# Reading a nanobody interface with smoothelin-like protein 2

Target, the calponin-homology (CH) domain of human smoothelin-like protein 2: SSIKQILLEWCRSKTLGYQHVDLQNFSSSWSDGMAFCALVHSFFPDAFDYNSLSPTQRQKNFELAFTMAENLANCERLIEVEDMMVMGRKPDPMCVFTYVQSLYNHLR

Starting nanobody (VHH): QLQLVESGGGLVQAGGSMRLSCAASGSSGKAIQGWHRQAPGKQRELVAAILVDTTEYDDSVKGRFTISRDNTKNTVYLQMNSLKVEDTAVYYCARRRAGRELFDYWGQGTQVTVSS

A model of the two together, with the target as the first chain:
């Protein structure tokens, strides 16, 4: 729990001030892709326009975040965009936590 | 095409330890690998799962069982310590793609019997 709490607080810290991001867990809080986009953008603010994004465009958000993390931080995908879409509003916390931990290791 | 083969089961006294192995033939890279068990007359239940370095355990085995992976041997292990009679079951290893709900590859199962 302490490792998950520490990682979640890190994510909250990096996404402070980002609209549409409210990180409470490693599941539903990541379901629209906005949190992934915000986290990546916090390290690469010139890579894309975060304020043009919408939480309703889930597929676009996942594709952007995963692509940017892969291209800019060498963080390979552990979850495919189609899998996030299929999981809907309650993505598997094991999958999300594992990927966010990889983001932490590659972004920090 | 992916095949999973369990080994290491058998008879053990309560309080004892046992290690199960699950060797995979074929690629299982970015997959969740898990151990399930089915006691007589019971539904099959997930015991432990691993994805990369992330592990998760059923509450009934937490602190006693450890799942781990040796990528060089494409093998997943289940170390079972402080075994109880209620751990008696057929243990199956299984795999699902990360982000999918259902396990799509299953081993044949290995019997673990814990005697008092």
């Amino acid at each position: 729990s302490s490792i998950k709490q520490i990682l979640l607080e890190w994510c909250r810290s990096k996404t402070l001030g980002y609209q549409h991001v409210d990180l409470q867990n490693f599941s539903s809080s990541w379901s629209d892709g906005m949190a992934f986009c915000a986290l990546v953008h916090s390290f690469f603010p010139d890579a894309f326009d975060y304020n043009s994004l919408s939480p309703t465009q889930r597929q676009k958000n996942f594709e952007l975040a995963f692509t940017m993390a892969e291209n800019l931080a060498n963080c390979e995908r552990l979850i495919e965009v189609e899998d996030m879409m299929v999981m809907g509003r309650k993505p598997d916390p094991m999958c999300v936590f594992t990927y966010v931990q990889s983001l932490y290791n590659h972004l920090r | 095409q992916l095949q999973l083969v369990e080994s290491g089961g058998g008879l053990v006294q309560a309080g004892g330890s046992m290690r199960l192995s699950c060797a995979a033939s074929g690629s299982s890279g970015k997959a969740i690998q898990g151990w399930h068990r089915q006691a007589p007359g019971k539904q099959r239940e997930l015991v432990a799962a691993i994805l990369v370095d992330t592990t998760e355990y059923d509450d009934s085995v937490k602190g006693r069982f450890t799942i781990s992976r040796d990528n060089t041997k494409n093998t997943v292990y289940l170390q079972m310590n402080s075994l109880k009679v209620e751990d008696t079951a057929v243990y199956y290893c299984a795999r699902r793609r990360a982000g999918r709900e259902l396990f799509d590859y299953w081993g044949q199962g290995t019997q673990v019997t814990v005697s008092s």

The target site combines a largely hydrophobic helical patch (Met94, Cys95, Phe97, Thr98) with an acidic stretch from Glu76 to Asp83 that also holds Leu78 and Ile79. The binder's CDR2 covers the patch, while CDR1 and CDR3 bring positive charges to the acids. Numbering is sequential along each chain, with no antibody scheme.

All structures and outcomes here are computed, and none has been measured. Each trial modifies the parent sequence, meaning the best design so far.

## Trial 1

Problem: What follows from changing lysine 30 to arginine, valine 52 to tyrosine, glycine 99 to methionine and arginine 100 to asparagine?

Solution: Predicted binding is greatly reduced, and the parent sequence stays. In the parent, Lys30 pairs with target Glu76, Val52 rests on target Thr98, and Arg100 pairs with target Glu82 and Asp83. The variant cannot be placed reliably, so crowding and lost charge are only possible explanations.

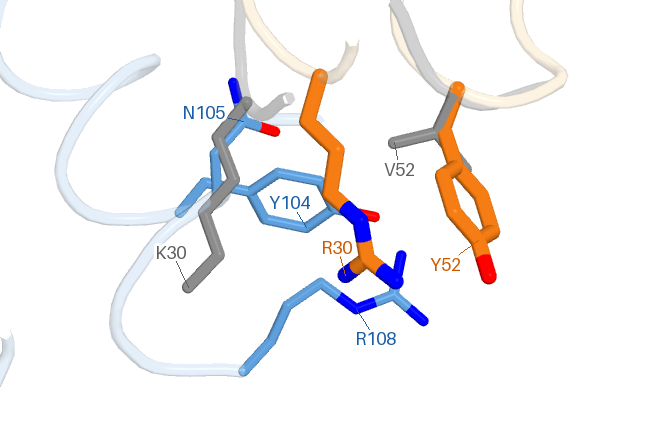
Lysine 30 to arginine and valine 52 to tyrosine, with the parent overlaid on the new pose: old side chains gray, new ones orange, and target Tyr104, Asn105 and Arg108 blue. Each close-up shows one of several predicted models, with close polar atoms joined by dashes; the text follows the consensus of the predictions, so the two can differ.

## Trial 2

Problem: What is the effect of glycine 29 to tyrosine, glutamine 33 to methionine and alanine 98 to proline?

Solution: The design is predicted to bind much more tightly and becomes the parent sequence. Pro98 settles against target Cys95, which alanine only grazed. Tyr29 brushes target Glu76 and Leu78, Met33 makes no lasting contact, and Ile32 eases off target Met94. Proline may help by stiffening CDR3 as well as packing, but its share is not isolated.

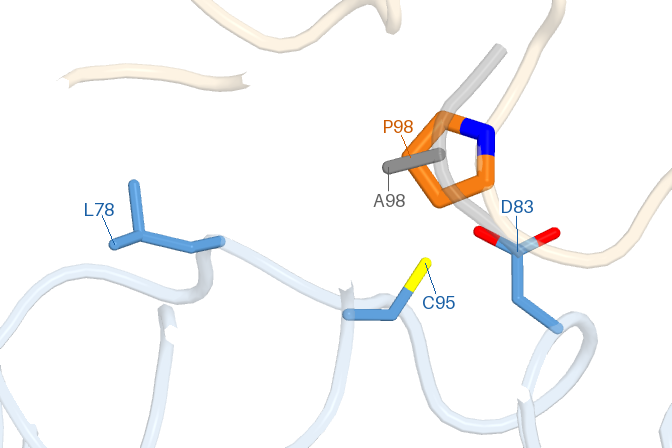
Alanine 98 to proline, with target Leu78, Asp83 and Cys95.

## Trial 3

Problem: How do alanine 31 to tyrosine and arginine 100 to leucine fare?

Solution: Predicted binding is improved, and both changes are carried forward. In this parent, Arg100 no longer forms salt bridges and only skims target Asp83 and Val86, so there may be little to lose. Neither new residue touches the target consistently, leaving the gain unexplained.

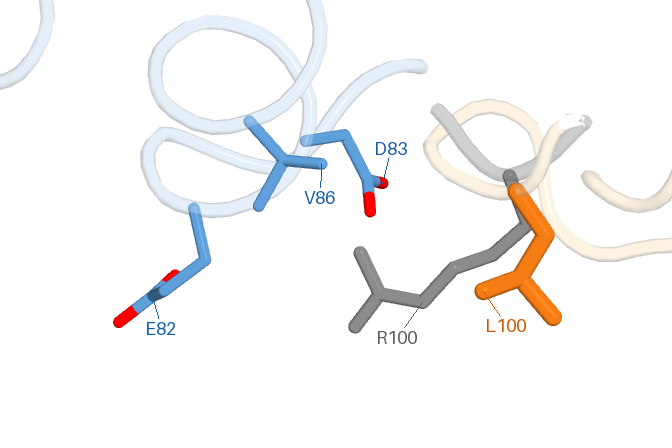
Arginine 100 to leucine, with target Glu82, Asp83 and Val86.

## Trial 4

Problem: What happens with tyrosine 29 to arginine and leucine 102 to tyrosine?

Solution: Predicted binding is essentially unchanged, so the parent sequence stays. Tyr29 hydrogen-bonds to target Glu76 and leans on target Leu78, whereas Arg29 forms a salt bridge with that glutamate, plausibly an even trade. Binder position 102 remains out of contact, and added contacts with target Asp83 and Cys95 bring no net benefit.

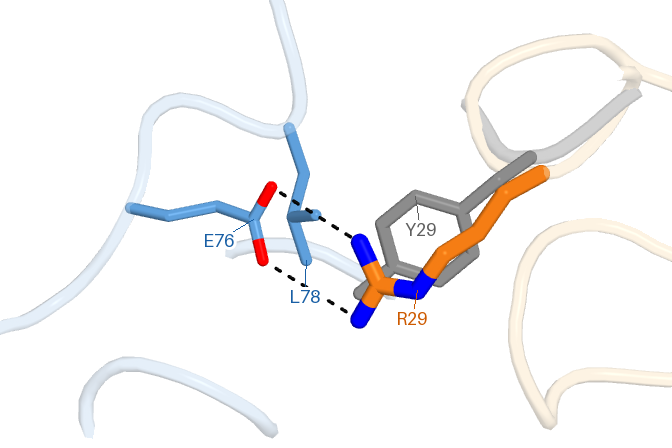
Tyrosine 29 to arginine, with target Glu76 and Leu78.

## Trial 5

Problem: What comes of serine 28 to isoleucine, glutamate 101 to proline, leucine 102 to tyrosine and phenylalanine 103 to tyrosine?

Solution: The set is predicted to be advantageous and enters the parent sequence. None of these positions holds a target contact before or after. Elsewhere, Pro98 gains packing against target Ile79, while Tyr29 loses it against target Leu78. Removing a negative charge near an acidic surface, or stiffening CDR3, might contribute, but the contacts do not settle it.

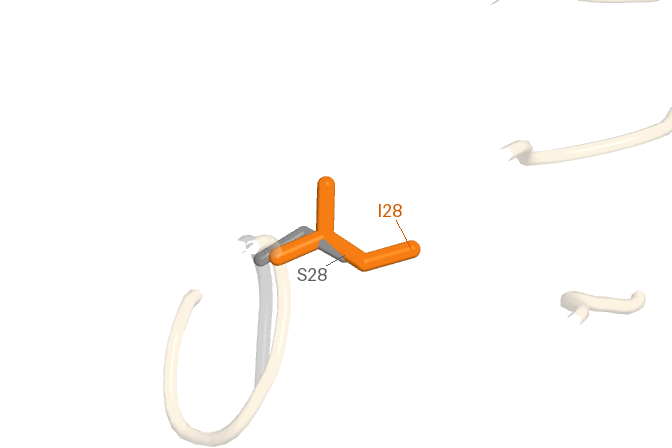
Serine 28 to isoleucine, with no target residue near enough to draw.

## Trial 6

Problem: What do arginine 97 to serine, proline 98 to asparagine and tyrosine 103 to phenylalanine do?

Solution: They are predicted to diminish binding and are dropped. Ser97 loses arginine's salt bridges to target Glu82 and Asp83. Asn98 still meets target Cys95 but gives up target Ile79, and binder position 103 stays off the interface. Either loss could matter, and this trial cannot separate them.

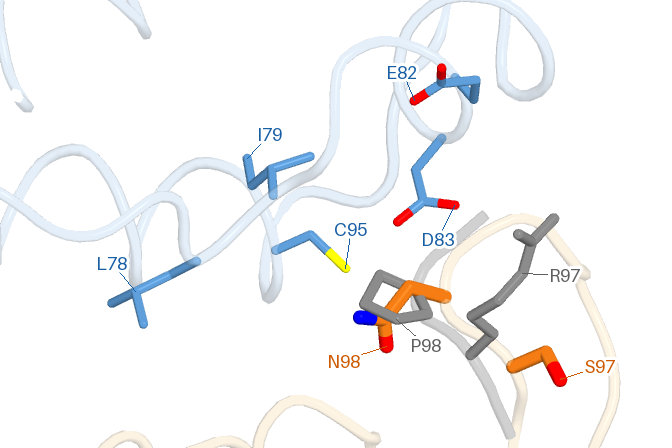
Proline 98 to asparagine and arginine 97 to serine, with target Ile79, Glu82, Asp83 and Cys95.

## Trial 7

Problem: How does the design respond to leucine 51 to tryptophan and threonine 54 to glutamine?

Solution: The pair is strongly disfavored by the calculation and is discarded. In the parent, Leu51 nestles against target Met94, Cys95 and Thr98, while Thr54 touches target Met94 and Phe97 and hydrogen-bonds to target Thr98. No dependable binding geometry emerges for the variant, perhaps because larger side chains overfill this close fit.

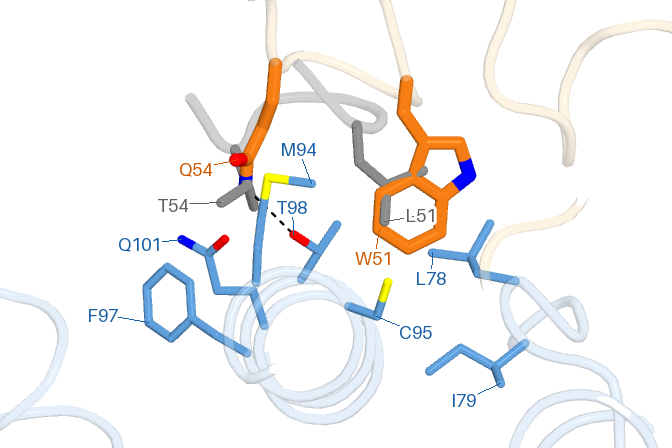
Leucine 51 to tryptophan and threonine 54 to glutamine, with target Met94, Cys95, Phe97 and Thr98.

## Trial 8

Problem: What results from proline 98 to serine and glycine 99 to histidine?

Solution: The variant is predicted to bind much more weakly, and the parent sequence stands. Both new residues hydrogen-bond to target Asp83, and His99 also lies against target Asp83 and Val86. These replace Pro98's packing with target Ile79 and Gly99's backbone hydrogen bond to target Asp83. The loop shape that proline and glycine allow may matter more than added contacts.

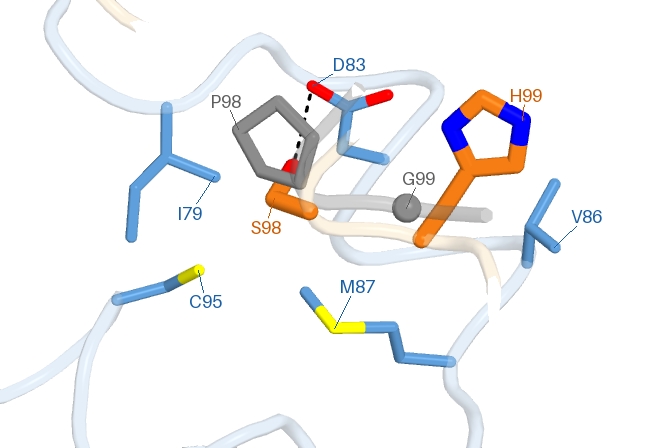
Proline 98 to serine and glycine 99 to histidine, with target Ile79, Asp83, Val86 and Cys95.

## Trial 9

Problem: What is the effect of isoleucine 32 to valine, aspartate 53 to threonine and tyrosine 103 to phenylalanine?

Solution: The changes are predicted to be tolerated, but are not adopted. Val32, like isoleucine, only grazes target Met94 and Cys95. Thr53 just reaches target Gln101, and Phe103 makes no stable contact. These positions seem peripheral enough to accept modest changes.

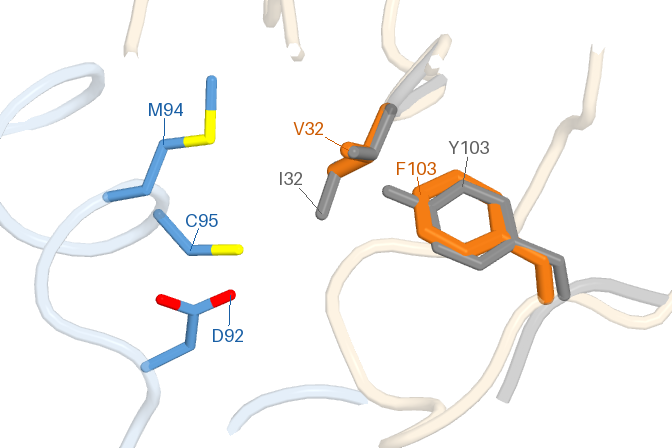
Isoleucine 32 to valine and tyrosine 103 to phenylalanine, with target Asp92, Met94 and Cys95.

## Trial 10

Problem: How do lysine 30 to arginine and glycine 99 to tyrosine fare?

Solution: Predicted binding is sharply reduced, and neither is kept. Arg30 preserves lysine's bonds to target Glu80 and the target Arg77 backbone, trading packing against target Leu78 for a salt bridge with target Glu76. Tyr99 lies against target Asp83 and Val86 without glycine's backbone hydrogen bond. Arg97 also loses target Asp83 and Pro98 loses target Ile79, suggesting that the ring displaces CDR3.

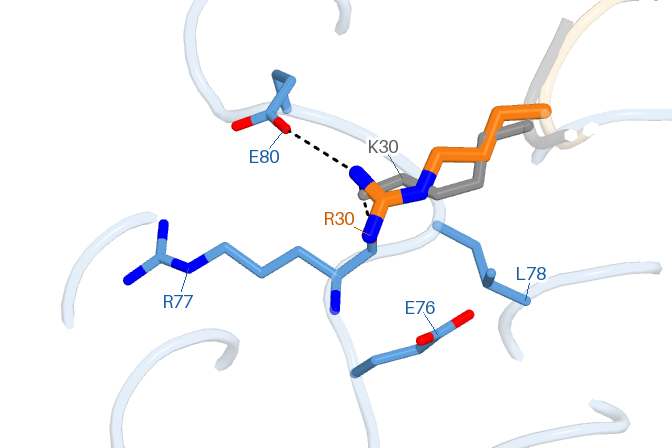
Lysine 30 to arginine, with target Glu76, Arg77, Leu78 and Glu80.

## Trial 11

Problem: What happens with tyrosine 29 to asparagine, isoleucine 50 to asparagine, proline 98 to tyrosine and glycine 99 to tryptophan?

Solution: The set is predicted to be severely damaging and is dropped. It replaces Tyr29, which hydrogen-bonds to target Glu76, and Ile50, which skims target Met94. It also puts large rings where compact Pro98 and Gly99 meet target Ile79, Cys95 and Asp83. Crowding is plausible, but the modelled complex is too uncertain to show it.

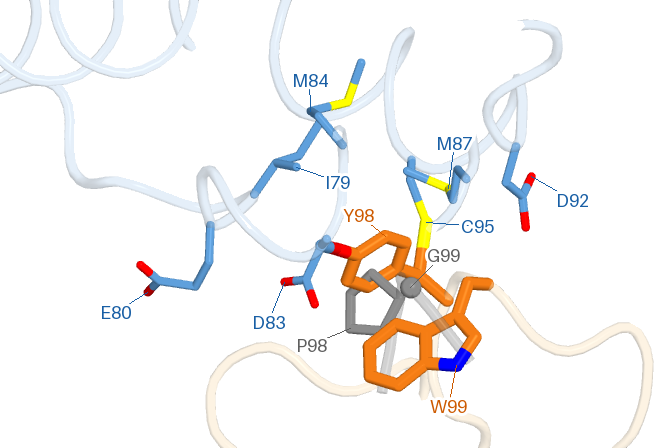
Proline 98 to tyrosine and glycine 99 to tryptophan, with target Ile79, Asp83, Met87 and Cys95.

## Trial 12

Problem: What comes of threonine 55 to isoleucine, proline 98 to leucine and proline 101 to threonine?

Solution: The design is predicted to bind more weakly, so the parent sequence remains. Leu98 keeps proline's contacts with target Ile79 and Cys95, residue 55 still only brushes target Met94, and residue 101 stays clear. The contacts do not explain the decline, though removing both prolines may loosen CDR3.

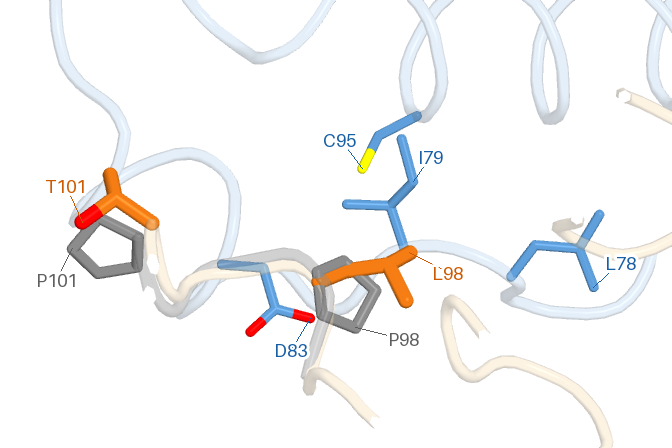
Proline 98 to leucine and proline 101 to threonine, with target Leu78, Ile79, Asp83 and Cys95.

## Trial 13

Problem: What follows from glutamate 56 to lysine, arginine 97 to serine, proline 98 to asparagine and tyrosine 103 to phenylalanine?

Solution: These changes are predicted to diminish binding greatly and are discarded. They repeat trial 6 with an added charge reversal, and now no trustworthy placement is found. Because Glu56 pairs with target Lys4 and rests on target Met94, the further loss probably reflects turning an attraction into a repulsion.

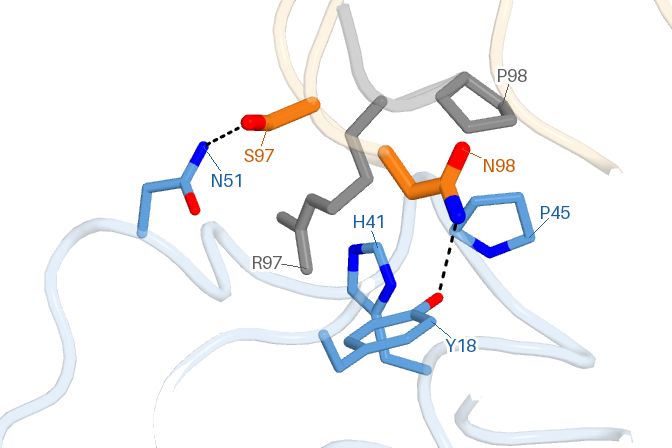
Proline 98 to asparagine and arginine 97 to serine, with the parent overlaid on the new pose and target Tyr18, His41, Pro45 and Asn51.

## Trial 14

Problem: What do lysine 30 to tyrosine, valine 52 to arginine and proline 98 to asparagine do?

Solution: The calculation strongly disfavors them, and the parent sequence stays. Tyrosine cannot reproduce Lys30's salt bridge to target Glu80. Arginine brings length and charge where Val52 sits against target Leu78 and Thr98, and the proline beside target Ile79 and Cys95 is gone. The variant's position is uncertain, so none can be singled out.

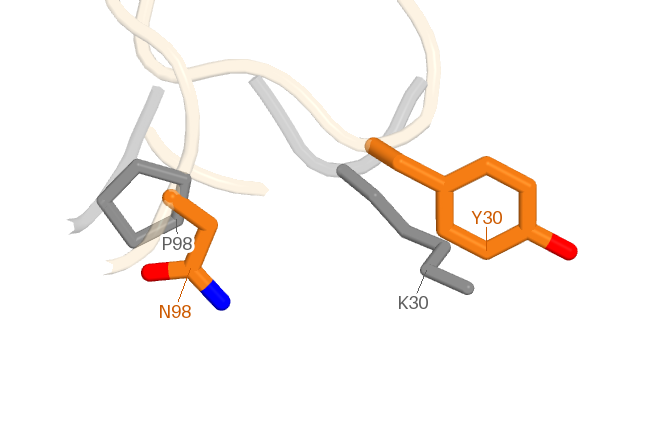
Lysine 30 to tyrosine and proline 98 to asparagine, with the parent overlaid on the new pose and no target residue near enough to draw.

## Trial 15

Problem: What results from isoleucine 32 to valine, aspartate 53 to threonine, proline 101 to threonine and tyrosine 103 to phenylalanine?

Solution: Predicted binding is about the same, and the parent sequence is retained. The light contacts of trial 9 recur and Thr101 stays off the target, although Pro98 slips from target Ile79. Since Thr101 is tolerated here, the loss in trial 12 more likely comes from binder Leu98 or Ile55.

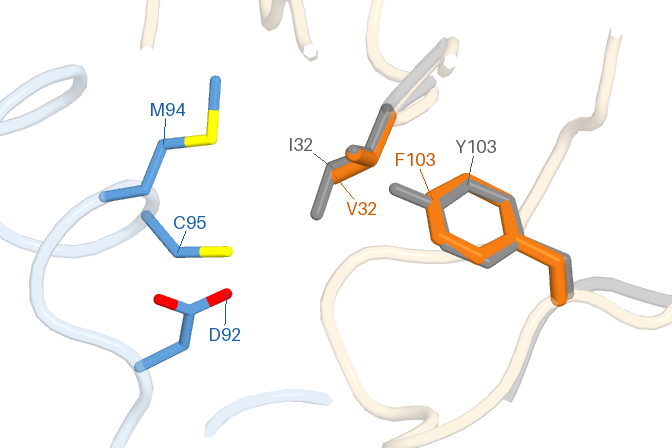
Isoleucine 32 to valine and tyrosine 103 to phenylalanine, with target Asp92, Met94 and Cys95.

## Trial 16

Problem: How do aspartate 53 to threonine, arginine 97 to serine, proline 101 to serine and tyrosine 103 to phenylalanine fare?

Solution: The set is predicted to be tolerated, without replacing the parent sequence. Ser97 gives up the salt bridges to target Glu82 and Asp83, Thr53 grazes target Gln101, and the other changed residues stay clear. Surface salt bridges often contribute little because water competes for the charges, which may apply here. This points to binder Asn98 as the likelier liability in trial 6.

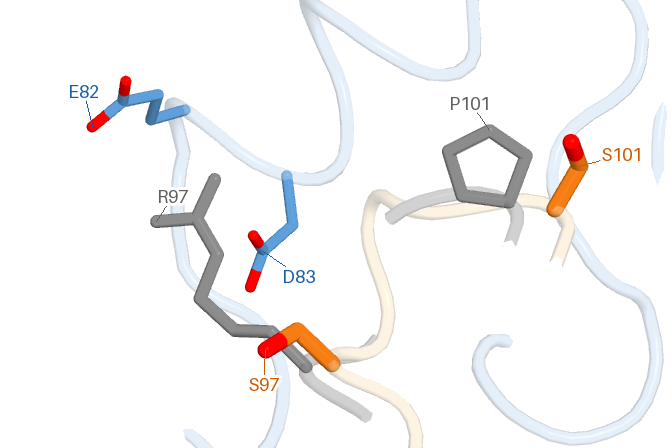
Arginine 97 to serine and proline 101 to serine, with target Glu82 and Asp83.

## Trial 17

Problem: What is the effect of threonine 55 to isoleucine, glutamate 56 to tyrosine and glycine 99 to asparagine?

Solution: The variant is predicted to bind far more weakly and is set aside. Tyr56 loses the salt bridge to target Lys4 and, like Ile55, only skims target Met94. Asn99 hydrogen-bonds to target Asp83 and presses against target Val86, while Ala49 loses target Met94 and Pro98 loses target Ile79. Both the missing charge pair and the bulk at binder position 99 may contribute.

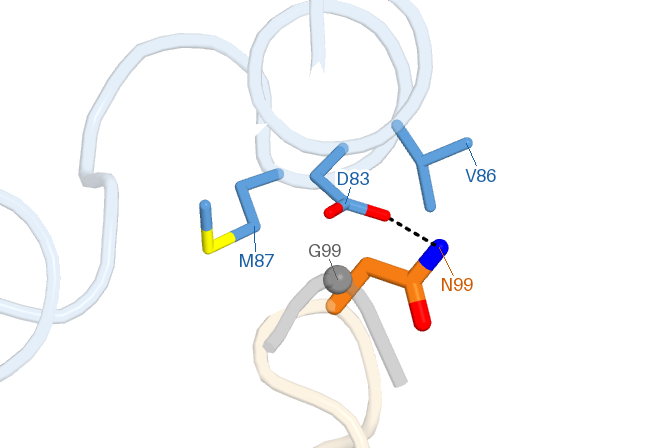
Glycine 99 to asparagine, with target Asp83, Val86 and Met87.

## Trial 18

Problem: What happens with aspartate 53 to threonine, proline 98 to asparagine and proline 101 to serine?

Solution: Predicted binding is reduced, and the changes are dropped. Thr53 gains a hydrogen bond to target Gln101, and Asn98 gains one to the target Leu78 backbone while losing target Ile79. Thr53 and Ser101 are tolerated in trial 16, which implicates Asn98. That trial also loses the target Ile79 contact, so proline's backbone constraint may be what counts.

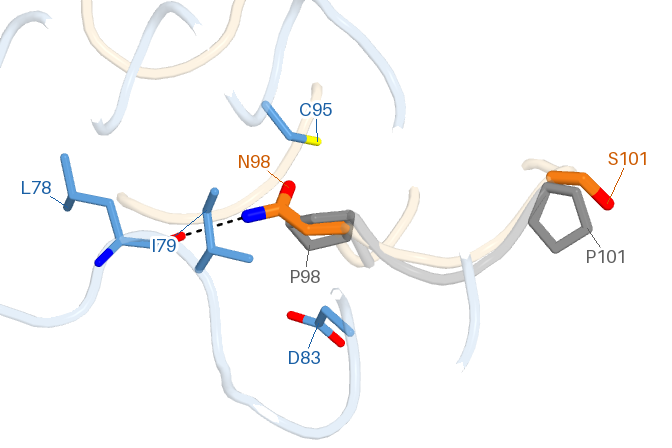
Proline 98 to asparagine and proline 101 to serine, with target Leu78, Ile79, Asp83 and Cys95.

## Trial 19

Problem: What comes of valine 52 to isoleucine, threonine 54 to phenylalanine, proline 98 to threonine and glycine 99 to tryptophan?

Solution: The combination is predicted to be highly damaging, and the parent sequence stands. Isoleucine adds bulk beside target Leu78 and Thr98, and phenylalanine lacks a hydroxyl where Thr54 hydrogen-bonds to target Thr98. The binder's Pro98 and Gly99 are also replaced. With no reliable model of the complex, the cause remains open.

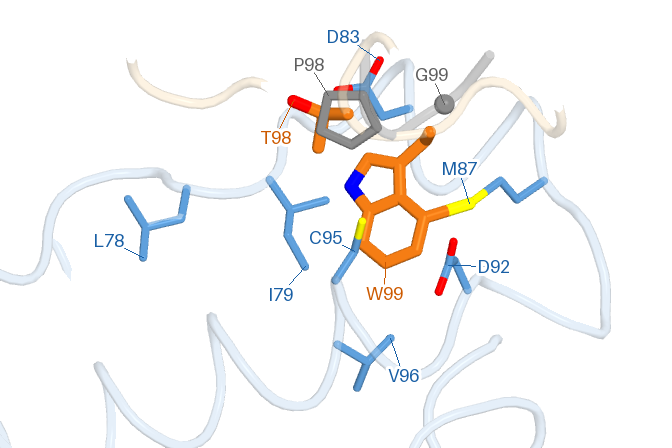
Glycine 99 to tryptophan and proline 98 to threonine, with target Ile79, Asp83, Met87 and Cys95.

## The resulting design and what the target wants

The best design overall comes from trial 5: QLQLVESGGGLVQAGGSMRLSCAASGSIYKYIMGWHRQAPGKQRELVAAILVDTTEYDDSVKGRFTISRDNTKNTVYLQMNSLKVEDTAVYYCARRRPGLPYYDYWGQGTQVTVSS

It combines the changes of trials 2, 3 and 5: Ile28, Tyr29, Tyr31, Met33, Pro98, Leu100, Pro101, Tyr102 and Tyr103. It is predicted to bind much more tightly than the starting nanobody, with a confidently modelled interface.

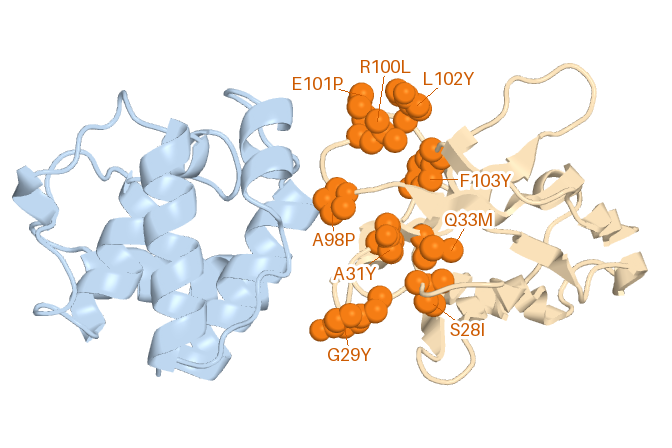
The whole final complex, with the target pale blue, the binder pale orange and side chains that differ from the start as orange spheres.

In CDR2, the predictions favor compact side chains over the target's Met94 patch: Ala49, Leu51, Val52 and a hydrogen-bonding Thr54. They also favor an acidic Glu56 opposite target Lys4.

In CDR3, they favor a rigid Pro98 against target Ile79 and Cys95, followed by Gly99, whose backbone reaches target Asp83. Every variant replacing this proline or glycine is disfavored, although always alongside other changes.

Around this core, Lys30 and Arg96 supply positive charges for target Glu80 and Asp92, though Arg96 is never varied. Either tyrosine or arginine at binder position 29 can engage target Glu76. Binder Arg97 appears replaceable despite its salt bridges, and binder positions 32, 53, 101 and 103 accept modest changes.

The predictions argue against bulky residues at binder positions 51, 52 and 54, removing the negative charge at 56, replacing the proline at 98, and adding a side chain at 99, even when the replacement makes new hydrogen bonds.